# Nanobody substitutions against a CUB domain-containing protein from Rhabditida

Target: MTFEGCGGELKAEDYWQTLVSPPGKNINCYWRIKAPEGSRVRFRLSDGEFPCSYGCQSYVEIKHKLDLRLTGFRSCCYRPKEDTLSDGSQILIIFHPNGRSARFTLRYIRQP

Starting nanobody, numbered sequentially: QVQLQESGGGLVQPGGSLRLSCAASGFTLSDYLMRWYRQAPGEEREFVAFIYGPDAYTNYADSVKGRFTISRDNGKNTLYLQMNSLKPEDTAVYFCVALDFRLDDSWGQGTQVTVSS

Structure prediction before any mutation:
């Protein structure tokens, strides 16, 4: 981990890999997961717990579409169960626990 | 189309302060994940800090936490790095980096910071 014990650059390989949320409530982390150009990243949230209060205040957001200005997928109160395939060769993961006990486990793999 | 230009580097004594600026054009800075990286001679580029989203979420590398502050002025479309309590280990070329909407990095040219007695 390269900043505040969390975040950084990760490489998607030919086998399922796991990213587990770091401990701590007052951190902001991002990861970029890269596959080789021409391939994609397949991913899913295999576990996750986010305090569900007024508004989406604690979350993990996964930017997997071509335009990052679009709100990506956010898991605040609901965890999608199905695999998602990135539009390109990268995804961006943003973790914002916002002073709360939030956690997630992300599984990812290179998709040729 | 995305252009980043850093300024504010220079020579400073240990314990001193500098403020780096990064003027952005071709995009709205607050829509992107903006970062500072640095590279000392013979070293790999090292993450320093990021600022993200409308709410300006930030984080810092452990080596600079408490001494450096990343910020931005959306009216001037400019990113800043306030560096306090500078140490010789902070000597590096500092880069402003934008993660564009295609998940490609756009790098500035860099500004040299030298901390020496």
């Amino acid at each position: 981990m390269t900043f505040e014990g969390c975040g950084g650059e990760l490489k998607a390989e030919d086998y399922w890999q796991t990213l587990v949320s770091p401990p701590g409530k007052n951190i902001n982390c991002y990861w970029r997961i890269k596959a080789p150009e021409g391939s994609r990243v397949r991913f899913r949230l295999s576990d996750g717990e986010f305090p569900c209060s007024y508004g989406c205040q604690s979350y993990v957001e996964i930017k997997h579409k071509l335009d990052l200005r679009l709100t990506g997928f956010r898991s605040c109160c609901y965890r999608p169960k199905e695999d998602t395939l990135s539009d390109g060769s990268q995804i961006l993961i943003i973790f914002h626990p916002n002073g709360r006990s939030a956690r997630f486990t992300l599984r990812y793999i290179r998709q040729p | 189309q995305v252009q980043l230009q850093e300024s504010g580097g220079g020579l400073v004594q240990p314990g001193g302060s500098l403020r780096l600026s990064c003027a952005a054009s071709g995009f709205t800075l607050s829509d992107y994940l903006m970062r500072w990286y640095r590279q000392a001679p013979g070293e790999e580029r090292e993450f320093v800090a990021f600022i993200y989203g409308p709410d300006a979420y930030t984080n810092y590398a452990d080596s600079v936490k408490g001494r450096f502050t990343i910020s931005r002025d959306n009216g001037k479309n400019t990113l800043y790095l306030q560096m306090n309590s500078l140490k010789p280990e902070d000597t590096a070329v500092y880069f402003c980096v934008a993660l564009d909407f295609r998940l490609d990095d756009s790098w500035g040219q860099g500004t040299q910071v030298t901390v020496s007695s």

All structures and binding outcomes here are computed predictions, not measurements.

## Y57D/R102L

Q: Binder Y57 in CDR2 packs against target N28 and H96 and hydrogen-bonds to target Y59, while CDR3's R102 grazes target L66. What does Y57D/R102L do?

A: Predicted binding is reduced, with no reliable pose. Aspartate may be too short and polar here, but either substitution could be responsible.

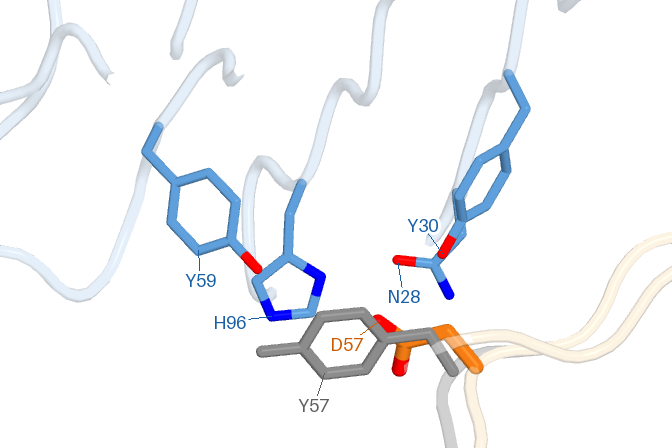
Y57D near target N28, Y59 and H96, with the old side chain gray, the new orange and the target blue. In every panel, a dashed line is a polar contact in that particular model; some don't hold up in repeat predictions, and the text doesn't count them.

## D31N/D104L

Q: Binder D31 in CDR1 rests against target R69, and CDR3's D104 skims target Q90. How does D31N/D104L fare?

A: It is predicted to weaken binding, and its placement is uncertain. Removing two negative charges near target arginines may contribute.

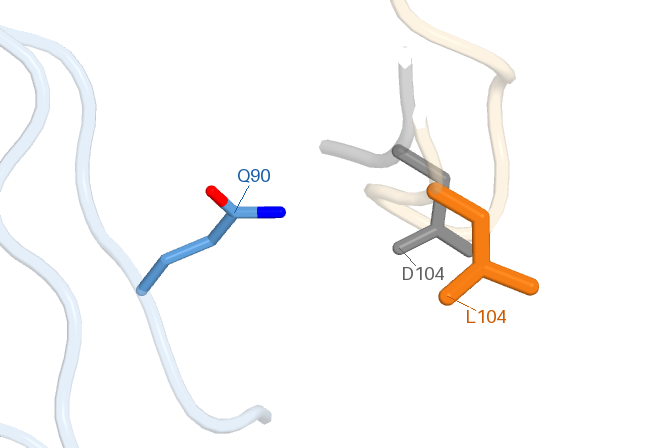
D104L beside target Q90.

## F101I

Q: In CDR3, F101 lies against target D67 and forms a backbone hydrogen bond with target L68. What follows from the smaller, branched F101I?

A: Predicted affinity is higher, and this mutant becomes the parent. I101 only brushes the target's L66–L68 loop, while binder Y52 gains a hydrogen bond to target E61. With packing also lost elsewhere, the contacts offer no clear explanation.

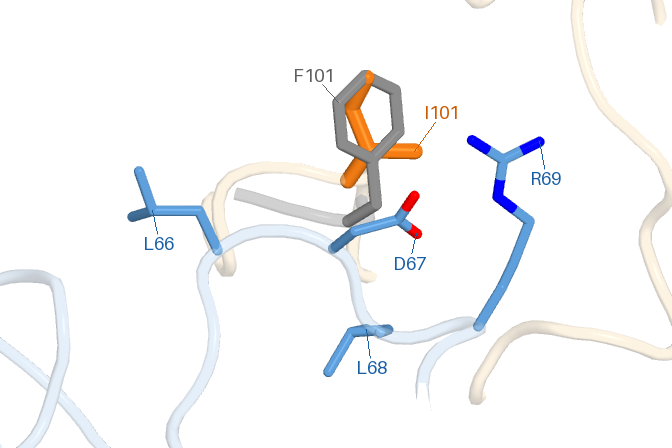
F101I along target L66 to R69.

## L99I

Q: Binder L99 in CDR3 contacts target L68 and L92. Does its isomer, in L99I, behave differently?

A: L99I is predicted to be strongly deleterious, leaving no dependable pose. Isoleucine branches nearer the backbone, which might not suit this parent's loop.

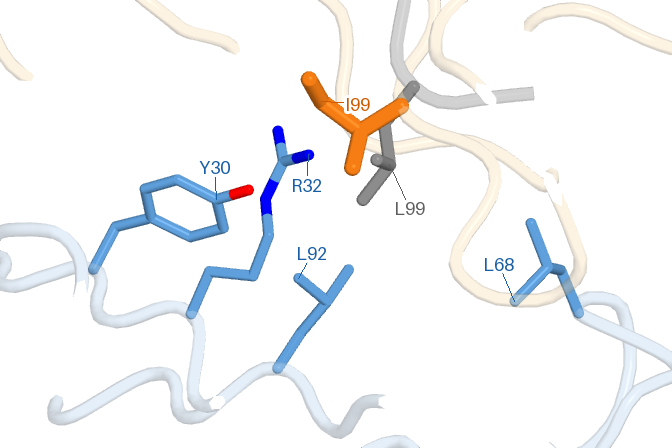
L99I near target R32, L68 and L92.

## D104N

Q: Binder D104 makes only glancing contact with target Q90. What happens when D104N removes its charge?

A: Predicted binding is essentially unchanged, and the parent stays. N104 hydrogen-bonds to target Q90, but losses elsewhere, including binder Y52's bond to target E61, may offset this.

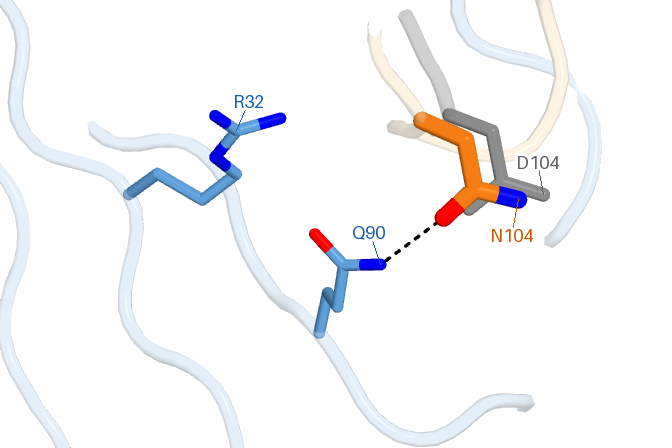
D104N near target R32 and Q90.

## Y57L/T58Y

Q: Binder Y57 now packs against target N28, Y59 and H96, hydrogen-bonding to the last two, and T58's backbone bonds to target N28. What about Y57L/T58Y?

A: Predicted binding is greatly improved, and both substitutions are kept. L57 still packs against target N28 and H96, and Y58 preserves the backbone bond. Y57's hydrogen bonds appear dispensable, but the contacts neither explain the gain nor assign it to one substitution.

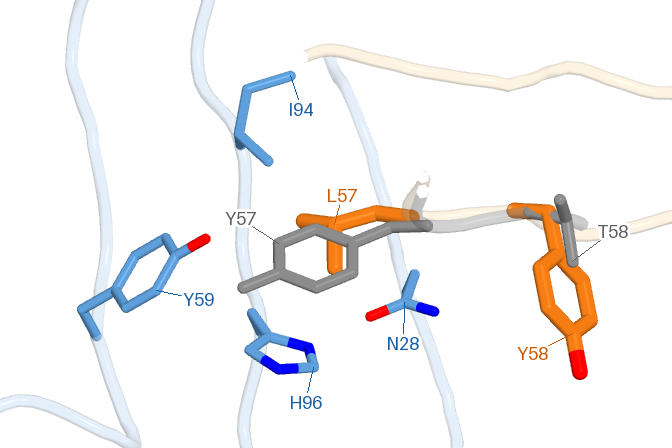
Y57L/T58Y near target N28, Y59 and H96.

## F50G

Q: CDR2's F50 sits against target F3, N28 and Y30. What comes of removing its side chain with F50G?

A: Predicted affinity is much lower, and no convincing pose emerges. Glycine probably leaves a gap against the target's aromatic patch.

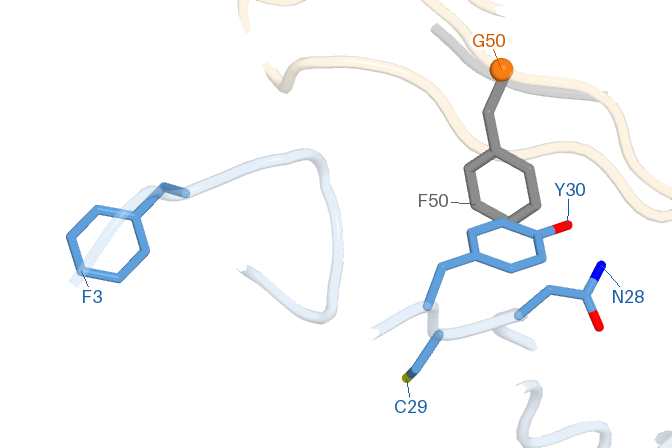
F50G facing target F3, N28 and Y30.

## L33S/D105Y

Q: CDR1's L33 contacts target Y30 and L92, and CDR3's D105 forms a salt bridge with target R32. What is expected of L33S/D105Y?

A: The pair is predicted to impair binding severely, with no trustworthy pose. Nonpolar bulk and a charge pair disappear together, so either loss could matter.

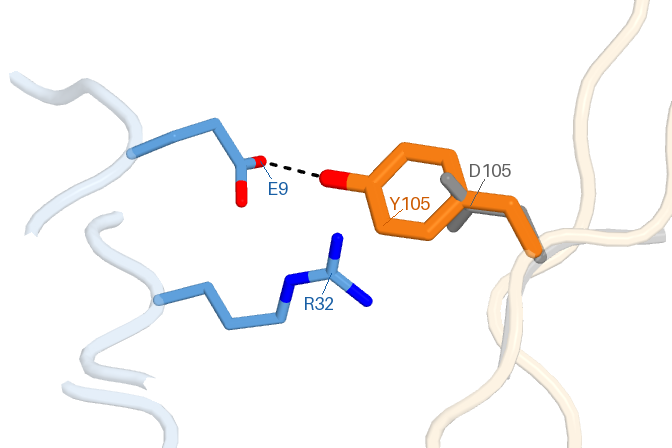
D105Y near target E9 and R32.

## D31E/L57Q

Q: Binder D31 touches target R69, and L57 lies against target N28 and H96. Where does D31E/L57Q lead?

A: Predicted binding is reduced. Both contacts persist, and Q57 adds a hydrogen bond to target Y59, which may not repay the cost of taking a polar group out of water.

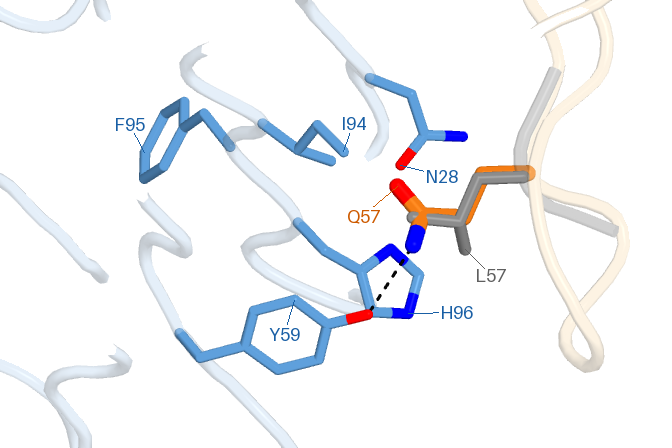
L57Q near target N28, Y59 and H96.

## D105Y

Q: Binder D105 pairs with target R32. What does D105Y do alone?

A: It is predicted to weaken binding sharply. Y105 packs against target R32 and hydrogen-bonds to target E9, but the salt bridge is gone. Binder R35 also lies near that arginine in the parent, so a negative charge may be especially useful here.

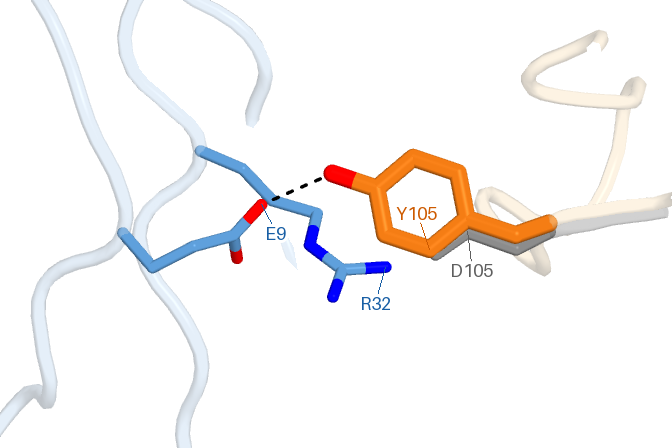
D105Y beside target E9 and R32.

## L99Q/L103Q

Q: Binder L99 now touches target R32 and L92. CDR3's L103 packs against target L68, Q90 and I91, its backbone bonding to target R32 and Q90. How does L99Q/L103Q compare?

A: Predicted affinity is lower. Q99 keeps only target R32, and Q103 only the backbone bond to target Q90. Polar amides probably suit this largely nonpolar surface poorly, though their effects are not separated.

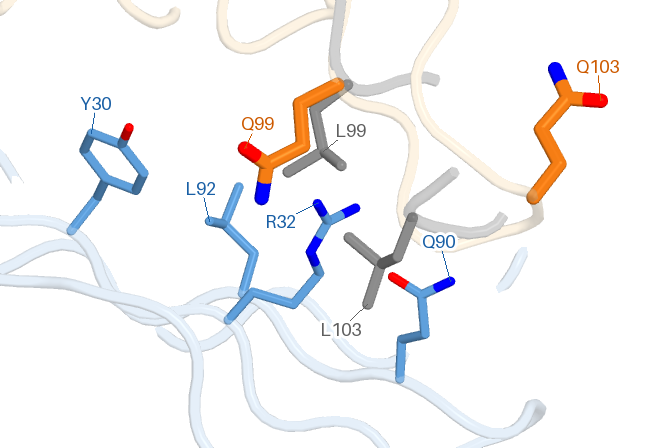
L99Q/L103Q near target R32, Q90 and L92, with the old binder overlaid on the new pose.

## D31E

Q: Binder D31 meets target R69. Does lengthening it with D31E matter?

A: D31E is predicted to be neutral and is not retained. Charge and contact are preserved, which points to L57Q as the likelier liability in D31E/L57Q.

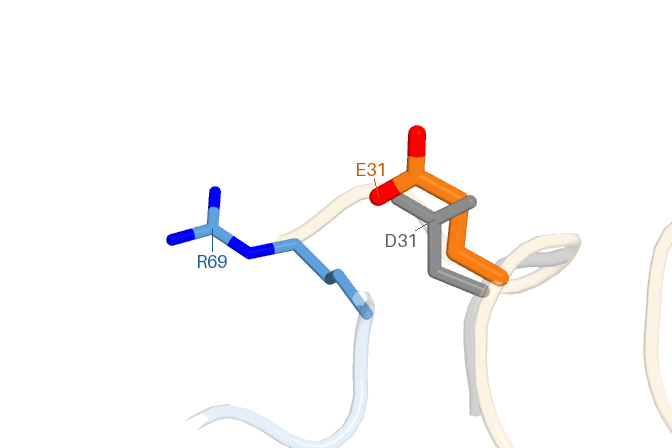
D31E beside target R69.

## F50Y/L99F

Q: Binder F50 contacts target F3, N28 and Y30, and L99 contacts target R32 and L92. What does enlarging both with F50Y/L99F bring?

A: The mutant is predicted to impair binding. Y50 adds hydrogen bonds to the backbone of target N28 and C29, and F99 additionally reaches target L68 and Q90. Crowding is possible, since binder L103 stops packing on target Q90, but the contacts leave the cause unclear.

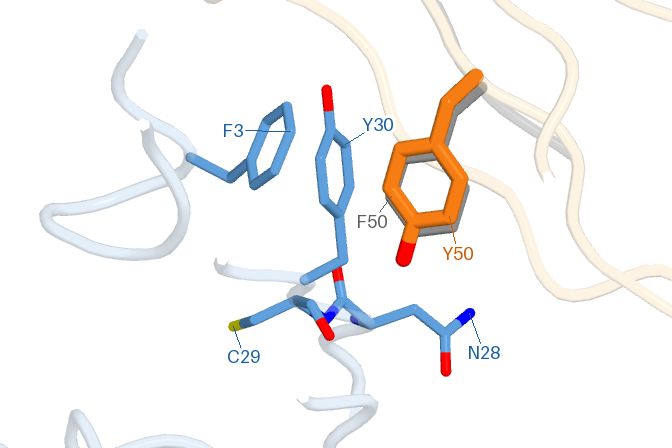
F50Y facing target F3, N28, C29 and Y30.

## Y32L/L99I

Q: CDR1's Y32 has no stable target contact, while binder L99 touches target R32 and L92. What is the effect of Y32L/L99I?

A: It is predicted to be beneficial and becomes the parent. L32 grazes target L68, and I99 keeps only target R32, so the contacts do not explain the gain. L99I alone was strongly deleterious in an earlier parent, suggesting that its effect depends on Y32L, the CDR2 substitutions, or both.

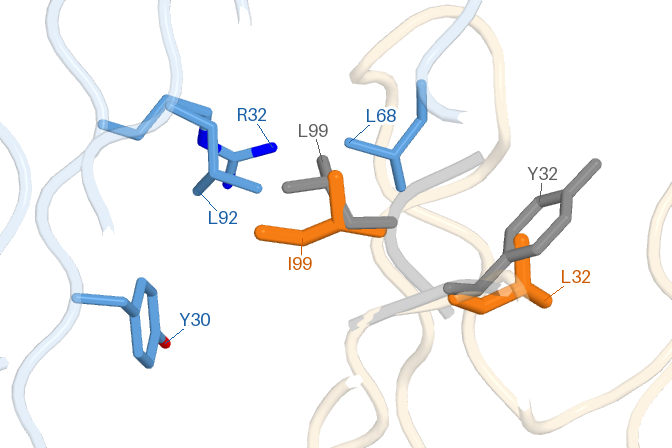
Y32L/L99I near target R32, L68 and L92.

## F50L/D105E

Q: Binder F50 covers target F3, N28, C29 and Y30, and D105 bridges to target R32. How does F50L/D105E, which keeps each residue's general character, perform?

A: Predicted binding is greatly reduced, without a credible pose. Leucine may cover too little surface, or glutamate may misplace the charge.

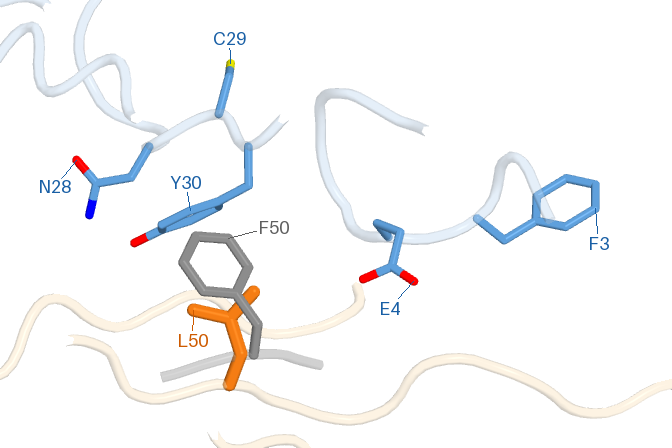
F50L facing target F3, N28, C29 and Y30.

## F50L/L103H

Q: Binder F50 covers that same patch, while L103 packs against target Q90, I91 and L92, with backbone bonds to target R32 and Q90. What results from F50L/L103H?

A: It is predicted to weaken binding. The pose shifts, L50 touches only target Y30, and H103 keeps only the backbone bond to target Q90. Lost packing at either position could be the cause.

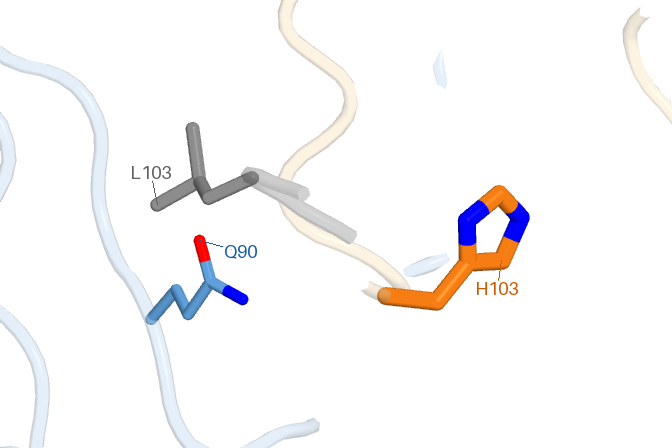
L103H beside target Q90, with the old binder overlaid on the new pose.

## The resulting design

The best design carries Y32L/Y57L/T58Y/L99I/F101I. It has a confidently modelled interface and much higher predicted affinity than the start.

Final nanobody: QVQLQESGGGLVQPGGSLRLSCAASGFTLSDLLMRWYRQAPGEEREFVAFIYGPDALYNYADSVKGRFTISRDNGKNTLYLQMNSLKPEDTAVYFCVAIDIRLDDSWGQGTQVTVSS

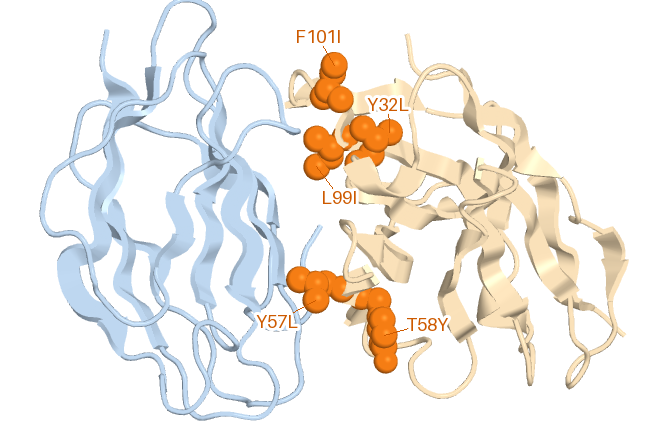
The final complex, with the target pale blue, the binder pale orange and the changed side chains as orange spheres.

## What this target wants

The predictions favor phenylalanine at binder position 50, against target F3 and Y30, and aspartate at binder 105, paired with target R32. They also favor leucines at binder 33 and 103, against target Y30 and the Q90–L92 strand, although these were replaced only in double mutants.

Near target N28 and H96, binder L57 with Y58 is preferred. Isoleucine suits binder 101, beside the target's L66–R69 loop, but is favored at 99 only in the company of L32 and the revised CDR2. Either acidic residue serves at binder 31, next to target R69.

The predictions argue against shrinking binder F50, giving up the D105 salt bridge, or making the binder's packing leucines polar. Extra hydrogen bonds are a poor guide, since several mutants gain them without improving predicted binding.